Client: What kind of surface does this binder cover?

Consultant: A mostly helical patch, edged by loops and mixing charged with nonpolar side chains, on phosphoglycolate phosphatase from Myxococcales. The structures and outcomes here all come from computer prediction, with no binding measured.

Client: The target sequence is: MGAMRPTVLLFDIDGTLVTTGGAGRRSMELAFQQLHGRPDACDSFKMSGMTDRAIVRKGLHAIGAEDSEAAIDALIAAYVAHLTQEVHRVDEQNYRVFPGMREAVREARSRAGFAVGLGTGNVREGARVKLERVSIYDQFDFGGFGCDNEDRVELIRCGAKAGAARLGLPMEECRVVIIGDTPKDVHAARGIGAECIGVGTGSYTPEVLMEAGATVAFPDFTHRDALAVLLGGR

The starting binder, a nanobody, is: QVQLVESGGGLVQSGDSLRLSCTASGRTGSFLLMGWYRQAPGKRRELVADIIIDGSAVYADSVKGRFTISRDNTKDTVYLQMNSLKPEDTAVYYCNAFSDEEQRAYWGKGTQVTVSS

The predicted pose of the binder on its target:
């Protein structure tokens, strides 16, 4: 047994790995239009860092509709159906992997003792649709997804356990790192005893993410120290 | 200008309970995160508990099962119910609140909790 800890990395999608040029929000608007005639259902709150089920539940509450599990499931299905089309209606210049992220994922995957996965509020099929558009979905062997739990703390716990299992270890024996762009990523990481690397590629600056409690934060993954911290910090 | 005002600290004996509260004033919107940190002499400030606006709470391992965090979003107030207090819980307890709309954190000035054996 060496002194190094096996490492599980969980990357968020929106604002961390990729920008979808608004495809996610448009697809949510289209789903609410289709099922409730209310494309404005989610206008009164920020979606950043929310799980898909939480967004749909809050949208239903905002329009005064029932939030039964069946109603939520129907909206999620409609959302994914629209998302499948909407990701292809965004020009390539507005739909991209953030700088440094392809290299970070590749380098981490090349390291013995690293498990590289997703920690995201997206439902599994939504994550696939978003990441296949930029040809990186196949780089992630496991994840915690919005369909696993509406609570982000619990969904990243699921992802962390899945990654640890791929390393043949209990999660408690692994270094777990959440890479995210929102204070909700920070909160979730702390809820499972994980490190959080904040990235300024979403709606929050590195300084604000540090104020929210991130372990460390960078403007993006081209920063000279970001890869070193990701890979174990020396 | 937002100010966080803590109350409920004091000197108690081991095994006692205290309830801390922290109210935000200054006409701000809702806070995404509200929580409590503590700092004992010679130690770094550490998270005790925090709670997101939707009610999801997290706790430091050292306080799980003994402390309960809650919030009242209509009053912009966060509470920490501290049961079964131990001398190791002695610290200055700081309220913290993060406003998503203003994209900044606020800190209280702290309230002393002292637990004698």
């Amino acid at each position: 047994m060496g002194a190094m800890r096996p490492t599980v990395l969980l990357f968020d999608i929106d604002g961390t790995l990729v920008t979808t040029g608004g495809a996610g929000r448009r697809s949510m608007e289209l789903a609410f239009q289709q099922l409730h005639g209310r494309p404005d259902a989610c206008d009164s709150f920020k979606m950043s860092g929310m799980t898909d089920r939480a967004i749909v539940r809050k949208g239903l509450h905002a329009i005064g509709a029932e939030d039964s599990e069946a109603a939520i499931d129907a909206l999620i299905a409609a959302y994914v159906a629209h998302l499948t089309q909407e990701v292809h209606r965004v020009d390539e210049q507005n739909y991209r992997v953030f700088p440094g992220m392809r290299e970070a994922v590749r380098e981490a995957r090349s390291r013995a003792g690293f498990a590289v996965g997703l920690g995201t509020g997206n439902v599994r099929e939504g994550a696939r649709v978003k990441l296949e558009r930029v040809s990186i979905y196949d780089q992630f062997d496991f994840g915690g997804f919005g369909c696993d739990n509406e609570d982000r703390v619990e969904l990243i716990r699921c992802g962390a356990k899945a990654g640890a299992a791929r390393l043949g270890l209990p999660m408690e024996e692994c270094r777990v790192v959440i890479i995210g762009d929102t204070p909700k990523d920070v909160h979730a990481a702390r809820g499972i005893g994980a490190e959080c690397i904040g990235v300024g590629t979403g709606s929050y600056t590195p300084e604000v993410l540090m104020e929210a409690g991130a372990t460390v934060a960078f403007p993006d993954f081209t920063h000279r120290d970001a890869l070193a911290v990701l890979l174990g910090g020396r | 200008q937002v100010q966080l005002v803590e109350s409920g600290g004091g000197l108690v004996q081991s095994g006692d309970s205290l309830r801390l509260s922290c109210t935000a004033s200054g006409r701000t919107g809702s806070f995404l995160l509200m929580g409590w940190y503590r700092q004992a002499p010679g130690k770094r400030r550490e998270l005790v508990a925090d709670i997101i606006i939707d009610g999801s709470a997290v706790y430091a391992d050292s306080v799980k099962g003994r402390f309960t965090i809650s919030r009242d979003n209509t009053k912009d107030t966060v509470y920490l119910q501290m049961n079964s207090l131990k001398p190791e819980d002695t610290a200055v307890y700081y309220c913290n609140a993060f406003s998503d709309e203003e994209q900044r954190a606020y800190w209280g000035k702290g309230t002393q909790v002292t637990v004698s054996s």

Numbering runs sequentially along each chain, without an antibody scheme. Each round is compared with the parent, the best design so far. What happens in round 1, with S to D at position 56 and Q to V at position 103?

Consultant: Predicted binding is much weaker. In the parent, S56 in CDR2 hydrogen-bonds to target D151 and, through backbone, to H187. Q103 in CDR3 hydrogen-bonds to the target's S203 backbone and rests against Y204 and V208. The variant has no reliable placement, and this round cannot separate the mutations.

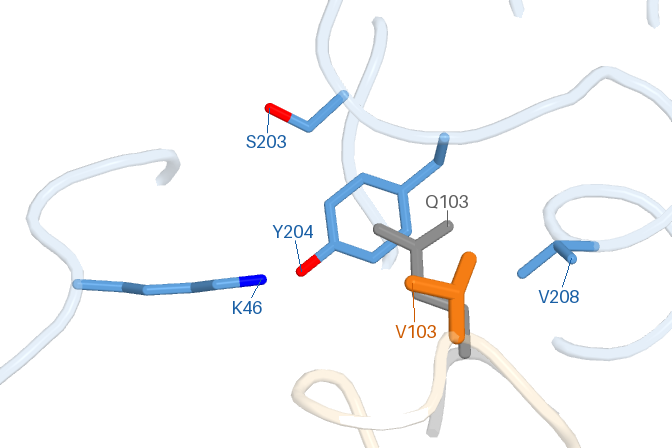
Q to V at position 103 near target S203, Y204 and V208, with the old side chain gray, the new one orange and target residues blue. In every panel, a dashed line is a polar contact in that particular model; the text follows the consensus of the predictions, so the two can differ.

Client: Round 2 pairs V to I at position 58 with Q to V at position 103.

Consultant: That is expected to reduce affinity sharply. The parent's V58, in CDR2, lies against target H187 and G191. Isoleucine adds just one carbon, but with no dependable model of the complex, its fit cannot be judged.

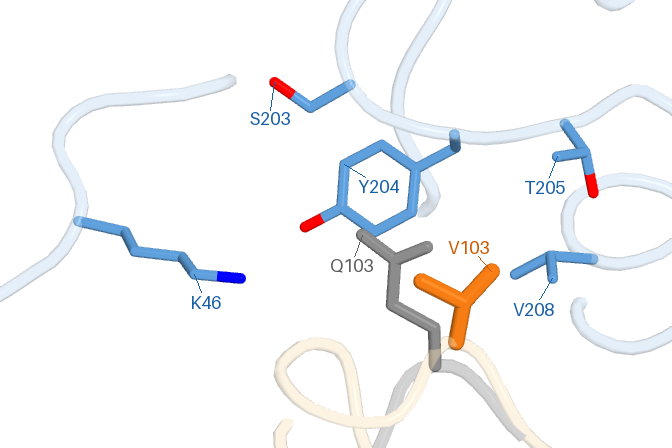
Q to V at position 103, with target S203, Y204 and V208.

Client: And Q to V at position 103 alone, in round 3?

Consultant: It is computed to be highly unfavorable, again without a settled pose. Valine is shorter than glutamine and its side chain cannot hydrogen-bond, so this parent probably relies on the reach to target S203 and Y204. This mutation alone could account for the earlier rounds.

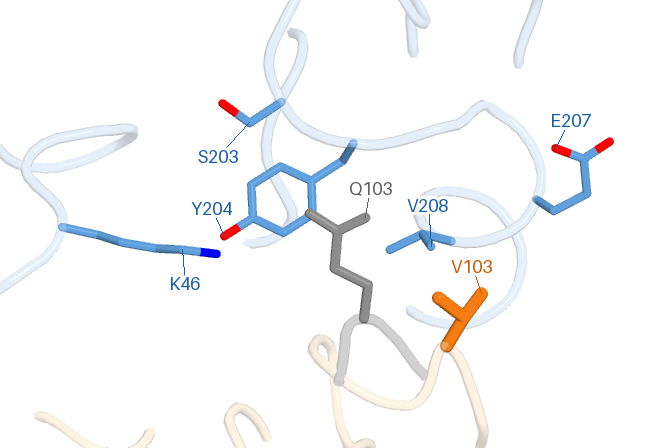
Q to V at position 103 beside target Y204, E207 and V208.

Client: Round 4 is L to R at position 33.

Consultant: Predicted binding is far weaker, and the binder's position becomes uncertain. L33, in CDR1, sits against target H187. A long, positive side chain may be hard to accommodate there, with target R190 nearby.

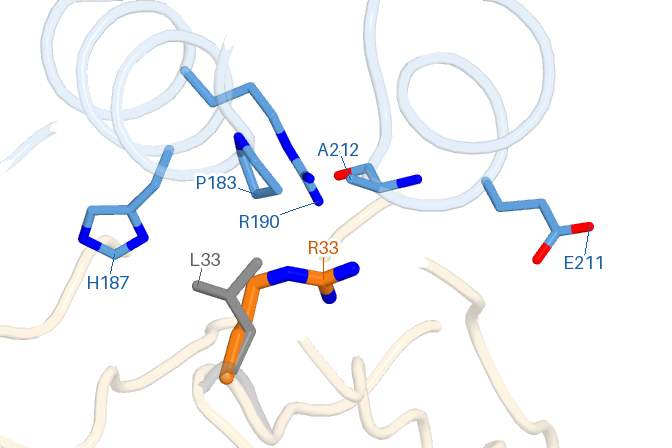
L to R at position 33 among target P183, H187 and R190.

Client: What about round 5, S to D at position 56 with V to I at position 58?

Consultant: The pair is expected to enhance affinity, and this becomes the parent. I58 keeps the contacts with target H187 and G191 and also reaches R190. D56 gives up serine's hydrogen bonds and sits near the target's similarly charged D151, while binder D50 loses its salt bridge to R190. Extra packing may outweigh those costs, but neither mutation is isolated.

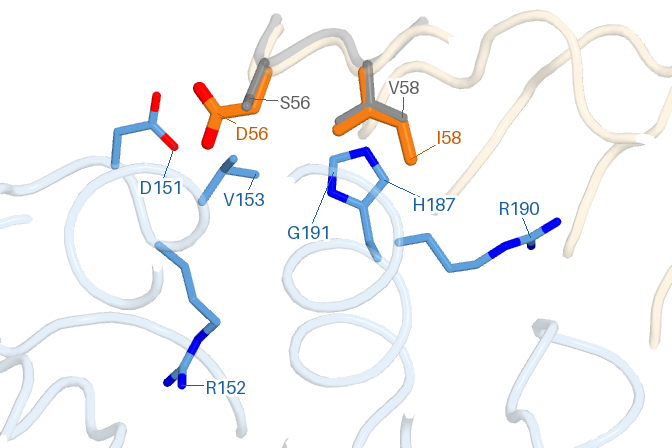
S to D at position 56 and V to I at position 58, with target D151, H187, R190 and G191.

Client: Round 6 brings I to Q at position 52 and D to S at position 100.

Consultant: Together they are computed to be very unfavorable, leaving no credible pose. I52, in CDR2, lies against target K184 and H187. D100, in CDR3, forms a salt bridge with target K46 and both hydrogen-bonds to and leans on Y204. Losing either the nonpolar side chain or the charge could be responsible.

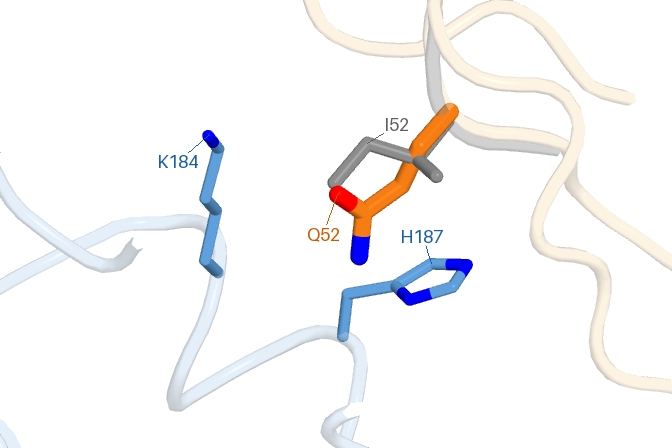
I to Q at position 52, with target K184 and H187.

Client: Round 7 puts Q to V at position 103 on the current parent.

Consultant: Predicted binding is much weaker. The valine leaves target S203, Y204 and V208 for E207 and E211, and the binder shifts. Its L33 moves from H187 to A212, and framework residues Y37 and L47 lose R190. Salt bridges from binder D50 to target R190 and binder D54 to target K58 apparently do not compensate.

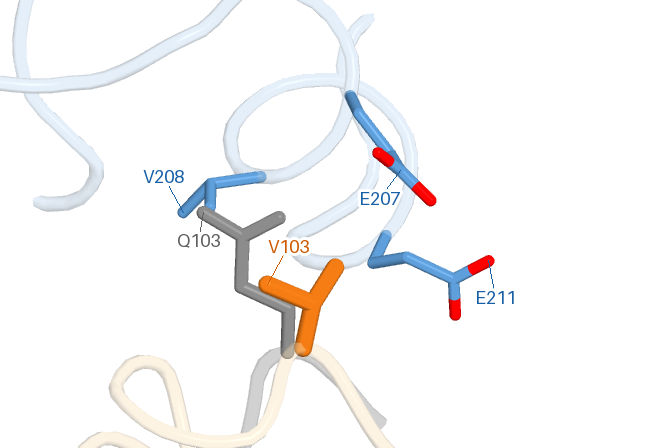
Q to V at position 103 next to target E207, V208 and E211.

Client: How does round 8 fare, with D to E at position 56 and Q to H at position 103?

Consultant: It is expected to reduce affinity. The longer E56 touches target D151, V153 and H187 and hydrogen-bonds to the V153 backbone, though its charge remains near D151. H103 still meets Y204 and V208 but lacks the bond to S203. Binder D50 regains its salt bridge, so the added contacts are no guide to the outcome.

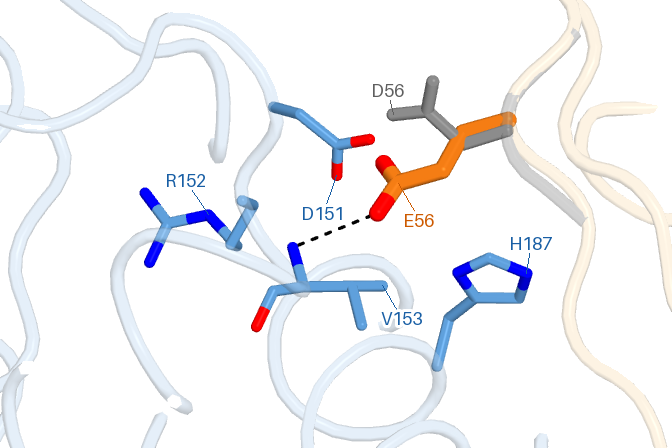
D to E at position 56, with target D151, V153 and H187.

Client: Round 9 is D to H at position 56 and Q to N at position 103.

Consultant: Predicted binding is far weaker, with no trustworthy arrangement of the chains. Histidine removes the negative charge beside target D151 but introduces a bulky ring. Asparagine keeps glutamine's amide, yet may be too short to reach target S203. Either could be the cause.

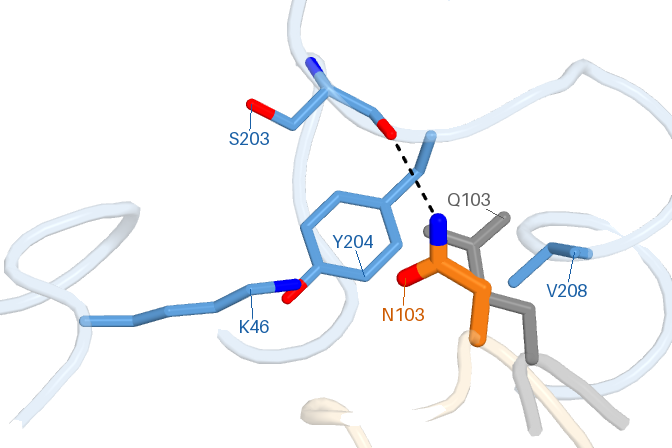
Q to N at position 103 near target S203, Y204 and V208.

Client: In round 10, F to Q at position 98 comes with D to L at position 100.

Consultant: This is computed to be strongly unfavorable, and no pose stands out. F98, in CDR3, covers the target's nonpolar P183, V208 and A212, which a polar glutamine probably suits poorly. Leucine, meanwhile, can reproduce neither D100's salt bridge nor its hydrogen bond.

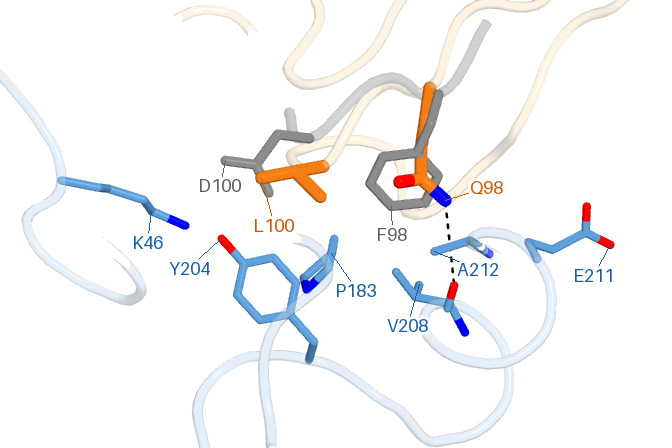
F to Q at position 98 and D to L at position 100, with target K46, P183, Y204 and V208.

Client: Round 11 is F to I at position 98.

Consultant: Predicted binding is essentially unchanged, so the parent stays. I98 retains only target A212. Binder D100 and Q103 lose some contacts, while Q103 now rests on target S203 and binder W107 gains a hydrogen bond to E211. A smaller nonpolar residue seems tolerable, perhaps because its neighbors adjust.

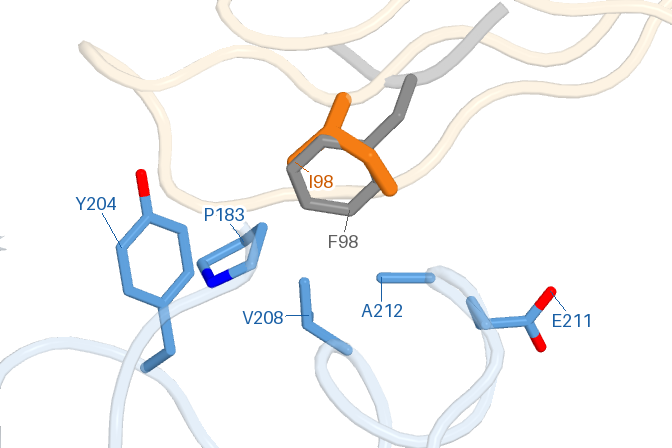
F to I at position 98 among target P183, V208 and A212.

Client: And D to N at position 100, in round 12?

Consultant: It is expected to reduce affinity greatly, and the complex cannot be modelled with confidence. Asparagine has nearly the same shape and can still hydrogen-bond, but is neutral. That suggests the salt bridge to target K46 matters in this parent.

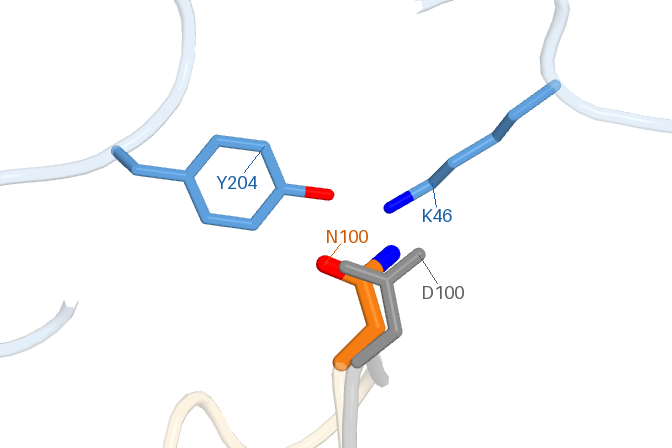
D to N at position 100, with target K46 and Y204.

Client: Round 13 combines Q to V at position 103 with A to H at position 105.

Consultant: Predicted binding is stronger, and both mutations carry forward. V103 trades target S203 and Y204 for E207 and E211, keeping V208. In CDR3, A105 touched target E211 and made a backbone hydrogen bond with it; H105 bonds to that residue's backbone. Binder D50 and D54 gain salt bridges to target R190 and K184, while Y37 and L47 lose R190 and F98 loses P183. Round 7 differs only in lacking the histidine, so H105 appears to make the valine workable, though it is never tried alone.

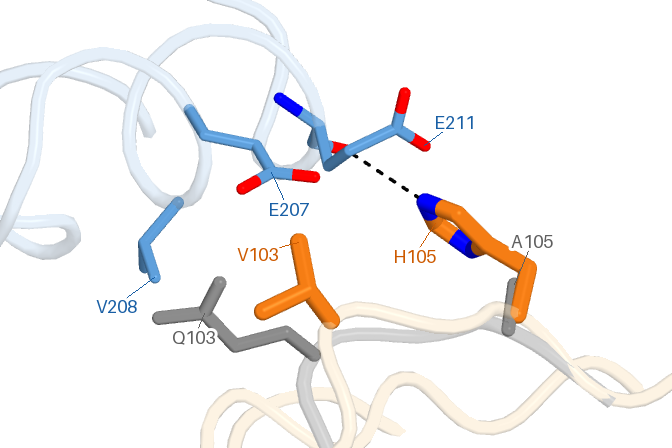
Q to V at position 103 and A to H at position 105, with target E207, V208 and E211.

Client: Round 14 is I to F at position 51.

Consultant: This is expected to enhance affinity greatly, and it becomes the parent. I51, in CDR2, has no consistent target contact, and F51 only grazes H187. Around it, binder I52 gains target P183, I53 makes a backbone hydrogen bond with K184, and D54 moves from K184 to K58. The ring may reposition CDR2, since its own contact hardly explains the gain.

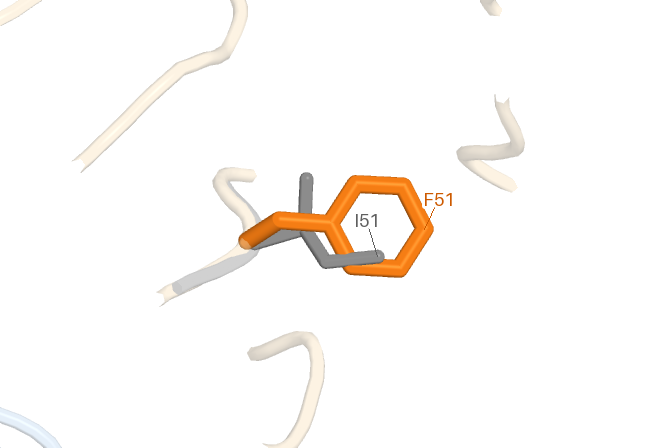
I to F at position 51, with no target residue close enough to draw.

Client: Which design comes out best overall?

Consultant: The round 14 design, carrying F51, D56, I58, V103 and H105. Its interface is modelled confidently, and predicted binding is much stronger than at the start.

Its sequence is: QVQLVESGGGLVQSGDSLRLSCTASGRTGSFLLMGWYRQAPGKRRELVADFIIDGDAIYADSVKGRFTISRDNTKDTVYLQMNSLKPEDTAVYYCNAFSDEEVRHYWGKGTQVTVSS

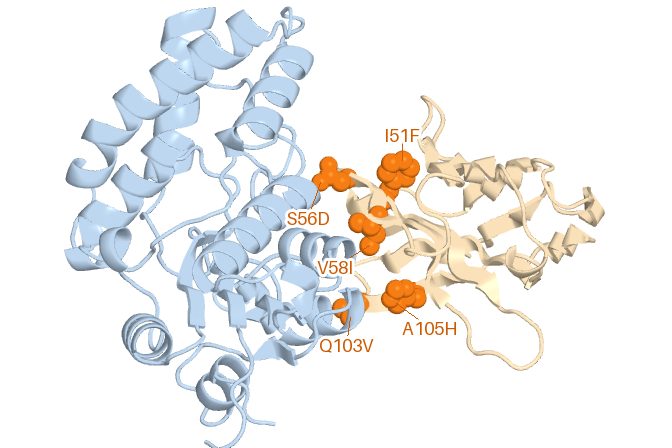
The final complex, with the target pale blue, the binder pale orange and the changed side chains as orange spheres.

Client: So what does this target want from a binder?

Consultant: The predictions favor nonpolar side chains at binder positions 32, 33, 52 and 58, covering the helix from target P183 to G191. Acidic D50 and D54 meet target R190 and K58, and F51 seems to help indirectly. D56, chosen together with I58, ends up hydrogen-bonding to the backbone of target R152 and V153 despite nearby D151.

Along the target helix from E207 to A212, they favor a nonpolar residue at binder position 98, and V103 paired with H105. Without that histidine, keep Q103. Avoid arginine at 33, and be wary of polar replacements at 52 and 98, though those appear only in pairs. Keeping D100 is also prudent: every variant replacing it has much weaker predicted binding, although it is no longer among the final design's contacts.